The starting design is a helical minibinder of 66 residues, set against a NusG family transcription termination/antitermination protein from Lachnospiraceae.

Target: MFFLFSQSNKLYEREGAAIWYIQQCEKGQEKAAVQSWNQLHQSEKAEAFFFTYERMKRYEGAWHLLEEPLFPGVIFLEYQEGIPSDGQTGRETTKGAVSLDTETEQFLRELGGRAHRVPMSKGIIRNGTTIVTEGPLEGKESCIRKIDRHKRLARIAGPFNVPVCREEGFWMGLEITSKS

Starting binder: MKTIKEVVRELKENHPNKDFIELYYLVKELMPGANVLQSFWVAMIAQQAIKTGDAEAVFKEYGVED

In silico complex, binder last:
């Protein structure tokens, strides 16, 4: 029922064996790597993509909305039927890529939607508690590890981060519109 | 629990001839609480540290903190 009414979400075939893999590329070359991969693999039931996030930067006396790679140096490969694992090793890898766990895949699908783009969120801070009022971080306040109000960024340590790596986290846009 | 810097230094010192996928699985052993994306990220840092021979410069480039 819910899936039938969502036009912003690609209707995902539940019987389909779509599986996400991640593959490294040169940092800063994500768009080119995706374009090259897709051109080379046009005959396959597969698609490469990468995630971006919106952020704001202040220059020339104004705030500007920019789009940057969410995971620098990482591209994603979606196979409609999945690619066989390397049977000789029994590993989760194939063709130099690593399969992504289902929990992380689902989290990223919710975060970036069909466009794989994380728009700015908006929120408030009330008595030390962050409440996201608009955007993809709504309902994901528990994943926020740090807020940089000056840069209008939040660092997210969802199900794919551990405490020792929280400083490495994934930054995305968050504007705090009031604090009380 | 080991920090990212400790893991990268260990991999650089003890496993300089490992390929990326091997490094990825070593990271999973050294940081069993890390998920796939995080392990992948640490392995990328380790590979670059091995390639350049200068882990401290790579930490600065990748924004790795203490």
């Amino acid at each position: 029922m819910f899936f039938l009414f969502s036009q912003s979400n690609k209707l995902y075939e539940r019987e389909g064996a779509a599986i996400w893999y991640i593959q490294q590329c040169e940092k800063g070359q994500e768009k080119a790597a995706v374009q090259s991969w897709n051109q080379l693999h046009q005959s396959e039931k597969a698609e490469a993509f990468f995630f971006t996030y919106e952020r704001m930067k202040r220059y020339e006396g104004a705030w500007h909305l920019l789009e940057e790679p969410l995971f620098p140096g990482v591209i994603f490969l979606e196979y409609q039927e999945g690619i066989p694992s390397d049977g000789q090793t029994g590993r989760e890898t194939t063709k130099g890529a690593v399969s992504l766990d289902t929990e992380t895949e689902q989290f990223l699908r919710e975060l970036g939607g069909r466009a794989h783009r994380v728009p700015m969120s908006k929120g408030i801070i009330r008595n030390g508690t962050t409440i996201v009022t608009e955007g993809p971080l709504e309902g994901k306040e528990s994943c926020i590890r740090k807020i940089d109000r000056h840069k209008r960024l939040a660092r997210i340590a969802g199900p794919f981060n551990v405490p020792v790596c929280r400083e490495e986290g994934f930054w995305m846009g968050l504007e705090i519109t009031s604090k009380s | 629990m080991k920090t990212i810097k400790e893991v990268v230094r260990e991999l650089k010192e003890n496993h300089p001839n490992k390929d990326f996928i091997e490094l990825y699985y070593l990271v999973k052993e050294l940081m069993p609480g890390a998920n796939v994306l995080q392990s992948f990220w640490v392995a990328m840092i380790a590979q670059q540290a091995i390639k350049t021979g200068d882990a401290e410069a790579v930490f600065k480039e990748y924004g790795v903190e203490d």

The binder's third helix lays V36, L37, F40 and M44 across a largely hydrophobic target surface that includes I22, F71, V74, V98 and L100. Its second helix lies alongside, and E61 in its fourth forms a salt bridge with target K27. All structures here are computed, and each mutation's effect is deduced from how a model rates the interface, with nothing measured. Each mutant is compared with the reference, the best design so far. Mutations always refer to the binder.

What does F20→A do in the second helix?

Prediction: Computed binding goes down. The phenylalanine rests against target Q24, which alanine hardly reaches, so the lost surface is a likely cause. The starting design remains the reference.

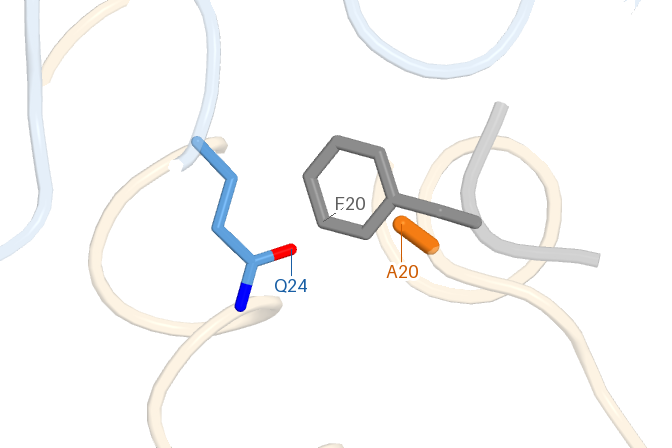
F20→A beside target Q24, with the old side chain gray, the new one orange and target residues blue. Here and below, any dashes link polar atoms that lie close in one sampled model; a bond that most other predictions lack is treated as absent in the text.

How does I4→T + F20→L fare, in the first and second helices?

Prediction: The modelled interface improves. Leucine keeps the contact with target Q24. Where isoleucine only grazes target C165 and E168, the polar threonine hydrogen-bonds to E168. Binder N35 also gains a hydrogen bond to target T104. Neither mutation can be credited alone, and both enter the reference.

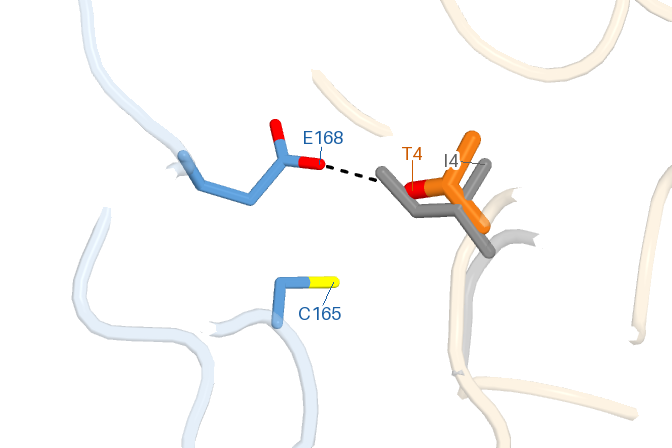
I4→T with target C165 and E168.

What about Q38→F + E61→D, in the third and fourth helices?

Prediction: This mutant is expected to be a stronger binder. The glutamine lies against target F160 and V162, whereas the new ring meets E168 and F170. The shorter aspartate preserves the salt bridge to target K27, which binder Y62 now touches too. Either mutation could be responsible, and both are carried forward.

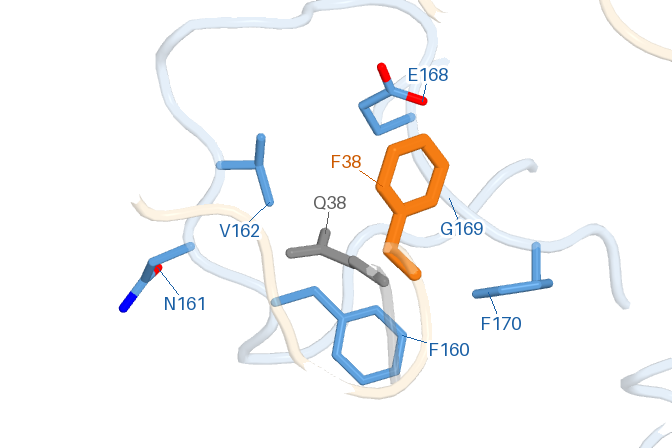
Q38→F with target F160, V162, E168 and F170.

What follows from K28→E + M44→W, a charge reversal and a larger side chain?

Prediction: Predicted affinity falls sharply, and the model cannot place the binder reliably. K28 has no lasting target contact, while M44 fits against target Q24, G73 and V74. A rigid tryptophan may crowd that spot, though the charge reversal could also contribute.

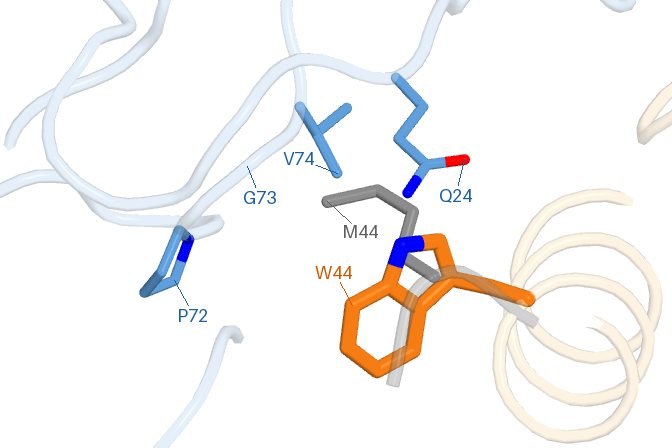
M44→W with target Q24, G73 and V74.

Does N17→D, in a loop, make a difference?

Prediction: Computed binding is essentially unchanged. Neither side chain engages the target steadily, which may be why the added charge matters little. The reference stays.

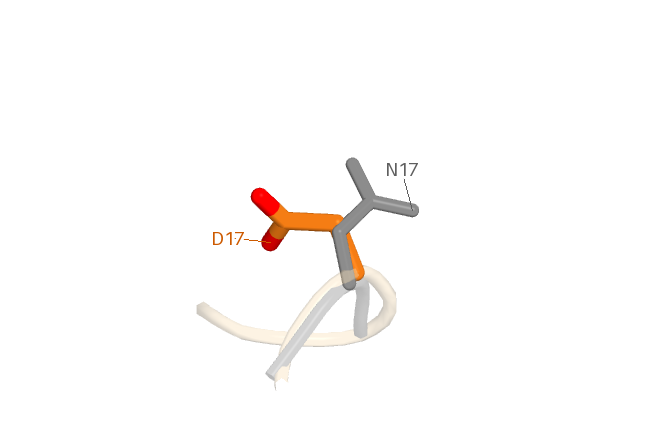
N17→D, with no target residue near enough to draw.

And V58→A, in the fourth helix?

Prediction: Predicted affinity rises, although neither valine nor alanine holds a target contact. Elsewhere, binder F40 gains target V74 and D61 adds a backbone hydrogen bond to target K27, while binder N35 loses its bonds to target D101 and T104. The smaller residue may let the helices settle differently, but the contacts give no clear explanation. This mutant becomes the reference.

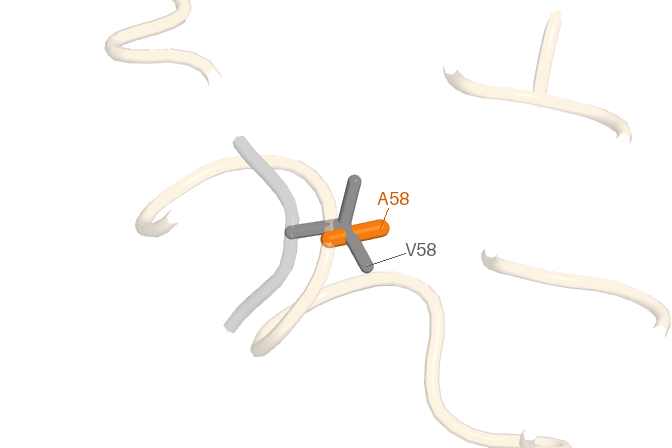
V58→A, with no target residue close enough to show.

What happens with F40→I + E65→M, in the third helix and the tail?

Prediction: The modelled interface deteriorates badly, and the binder shifts. F40 spans target I22, Q23, Q24, V74 and V98, but isoleucine retains only I22. Methionine, being uncharged, gives up the salt bridge from E65 to target R155, and binder D61 loses its own to target K27. Both mutations remove plausible anchors, so their shares are unknown.

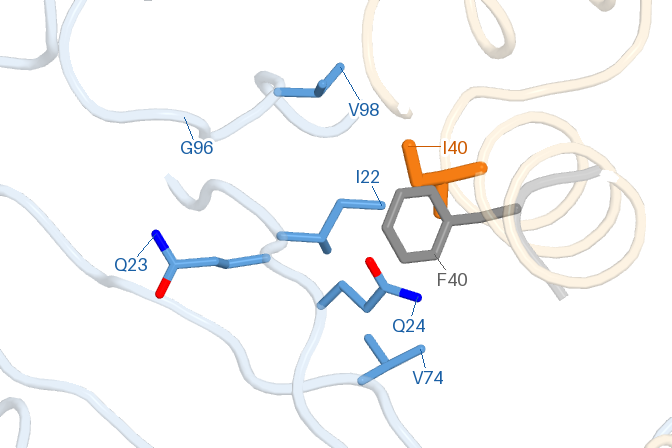
F40→I with target I22, Q23, Q24, V74 and V98.

What if F38→Q restores the original residue?

Prediction: Predicted affinity holds about level. The ring now sits against target C165, E167 and E168, and glutamine trades these for F160. The position seems not to need an aromatic, which casts doubt on its part in the earlier gain. The reference keeps F38.

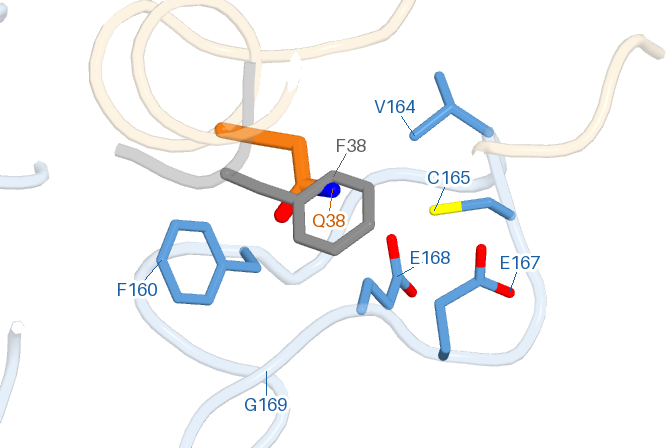
F38→Q with target F160, C165, E167 and E168.

How does P32→H + L37→M do, in a loop and the helix after it?

Prediction: It is a much poorer predicted binder, with an altered pose. L37 nestles among target I22, F71, F76 and L100, whereas methionine ends up at F160 and N161. Histidine loses proline's faint touch on target V164. Branched leucine may suit the hydrophobic pocket better, but replacing proline could also disturb the loop.

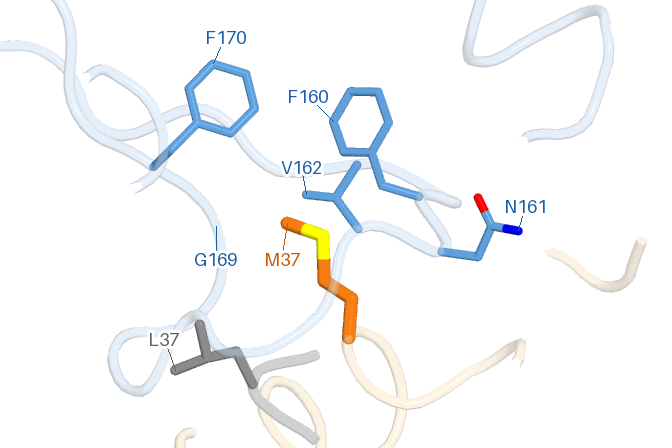
L37→M with target F160 and N161, the old binder overlaid on the new pose.

What comes of I21→L + F38→A, in the second and third helices?

Prediction: Computed binding stays much the same, though the pose moves. Leucine keeps isoleucine's contact with target G96 and adds E92. Alanine exchanges the ring's partners for target V162, and binder W41 gains target F71, P72 and V74, perhaps in compensation. Neither mutation is kept.

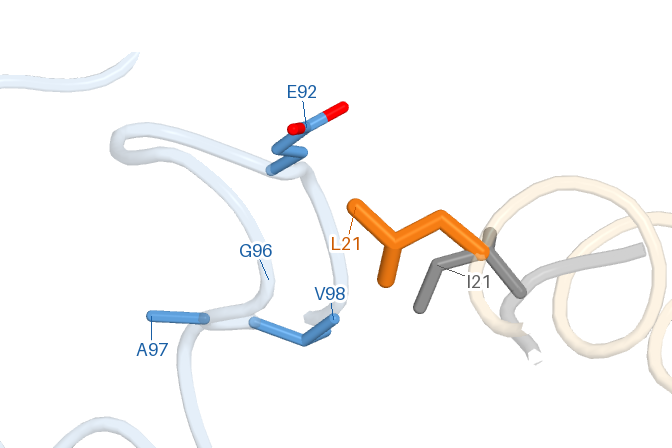
I21→L with target E92 and G96.

How does the second helix respond to Y24→T?

Prediction: The modelled interface is neither better nor worse. Threonine loses tyrosine's contact with target V98, but binder I21 and V36 take it up, which may make the ring dispensable. The reference keeps Y24.

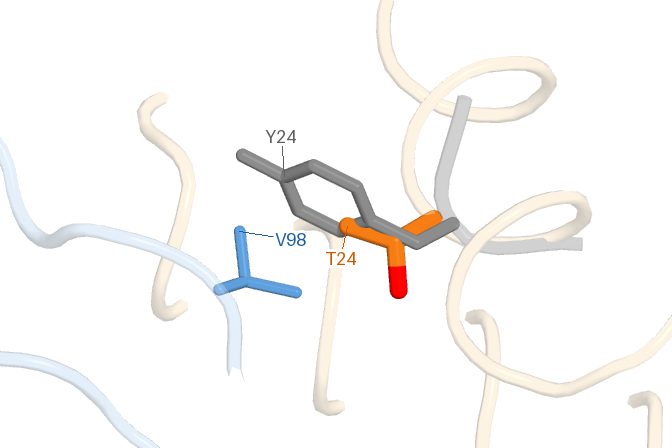
Y24→T beside target V98.

What does D66→G do at the C-terminus?

Prediction: Predicted affinity hardly moves. Aspartate only brushes target E167 and glycine has no steady partner, so there seems little to lose. The reference is unchanged.

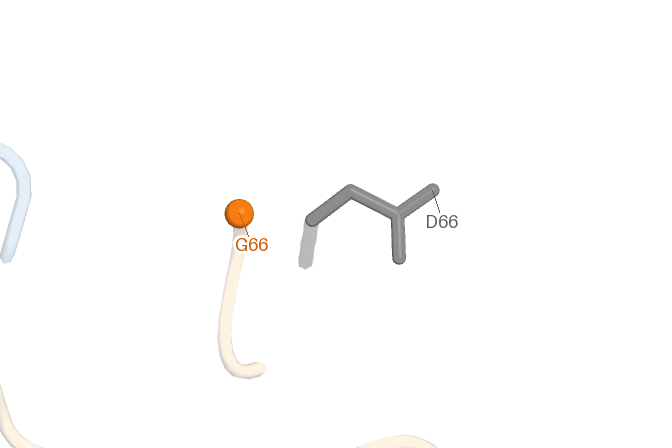
D66→G, with no target residue within drawing range.

What is the effect of L37→A in the third helix?

Prediction: Computed binding goes down steeply, and no dependable pose emerges. A methyl group probably cannot fill the space leucine occupies among target I22, F71, F76 and L100. Because this mutation comes alone, it ties the loss directly to position 37.

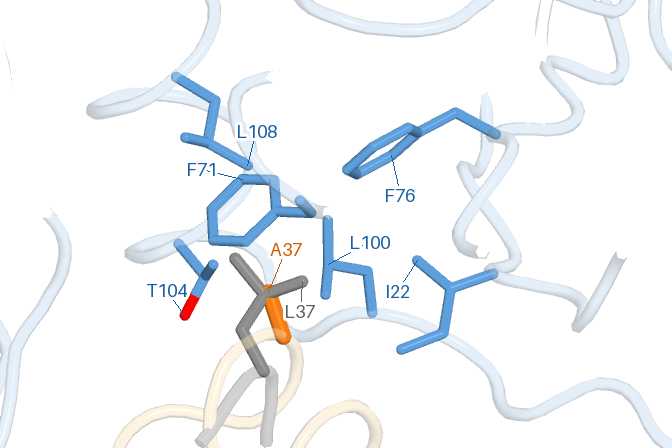
L37→A with target I22, F71, F76 and L100.

What about M1→R + Y24→F, at the N-terminus and in the second helix?

Prediction: The mutant is expected to bind about as well as the reference. Methionine lies against target V164 and C165, while arginine just skims V164. Phenylalanine keeps the contact with target V98 without tyrosine's hydroxyl. Both positions appear tolerant, and neither mutation is adopted.

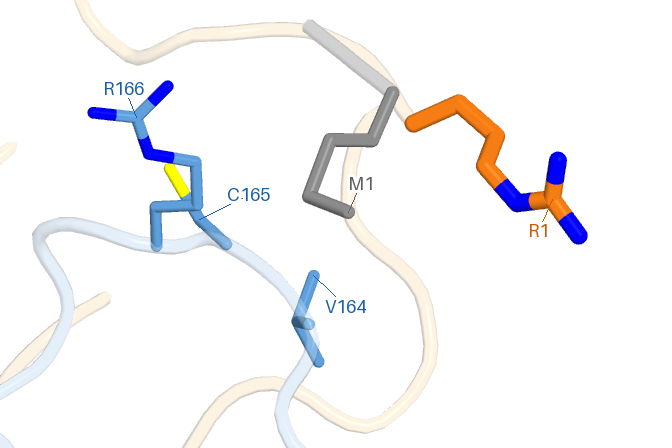
M1→R with target V164 and C165.

How does G33→P + V36→L fare, around the start of the third helix?

Prediction: It is expected to be a far weaker binder. Proline meets target P163, where glycine only grazes V162, and leucine keeps valine's contact with target L100 while adding D101. These contacts do not explain the drop. Proline may strain the loop, or leucine may be too bulky.

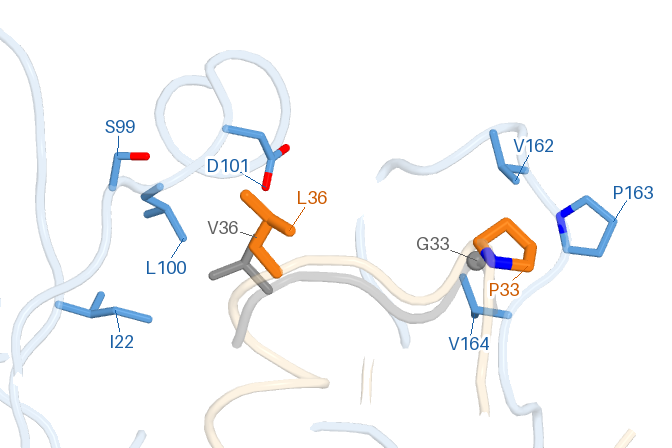
V36→L and G33→P with target L100, D101, V162 and P163.

What results from Y24→I + N35→V, in the second helix and the loop after it?

Prediction: Predicted affinity falls a long way, leaving the binder's placement uncertain. In the reference, Y24 touches target V98, while N35 rests on target F160 and makes a backbone hydrogen bond with E168. Since position 24 accepts threonine and phenylalanine, suspicion falls on N35→V: asparagine often caps a helix's start, which valine does poorly. The two mutations are not separated, however.

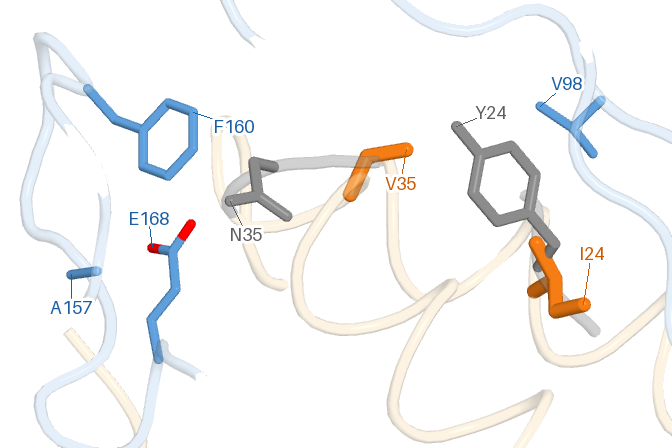
N35→V and Y24→I with target V98, F160 and E168, the mutant overlaid on the reference pose.

The best design overall carries I4→T + F20→L + Q38→F + V58→A + E61→D. It is a much better predicted binder than the start, with a confidently modelled interface.

Final binder: MKTTKEVVRELKENHPNKDLIELYYLVKELMPGANVLFSFWVAMIAQQAIKTGDAEAAFKDYGVED

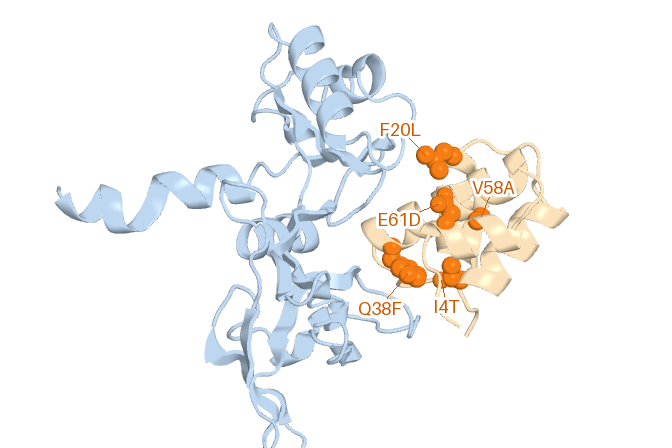
The whole final complex, with the target pale blue, the binder pale orange and side chains that differ from the start as orange spheres.

The predictions favor a hydrophobic third helix, with leucine at binder position 37 in the pocket of target I22, F71, F76 and L100. On evidence from paired mutations, they also favor phenylalanine at 40 across target I22, Q24, V74 and V98, methionine at 44 and valine at 36.

Around this core, the favored design has a sizeable nonpolar residue at 20 against target Q24, threonine at 4 hydrogen-bonding to target E167, and acids at 61 and 65 facing target K27 and R155. Alanine is preferred to valine at 58, outside the interface. Positions 1, 17, 21, 24, 38 and 66 allow some variation. The predictions argue against alanine at 20 or 37 and, less certainly, against shrinking F40, enlarging V36 or M44, or altering P32, G33 and N35 in the loop leading into the third helix.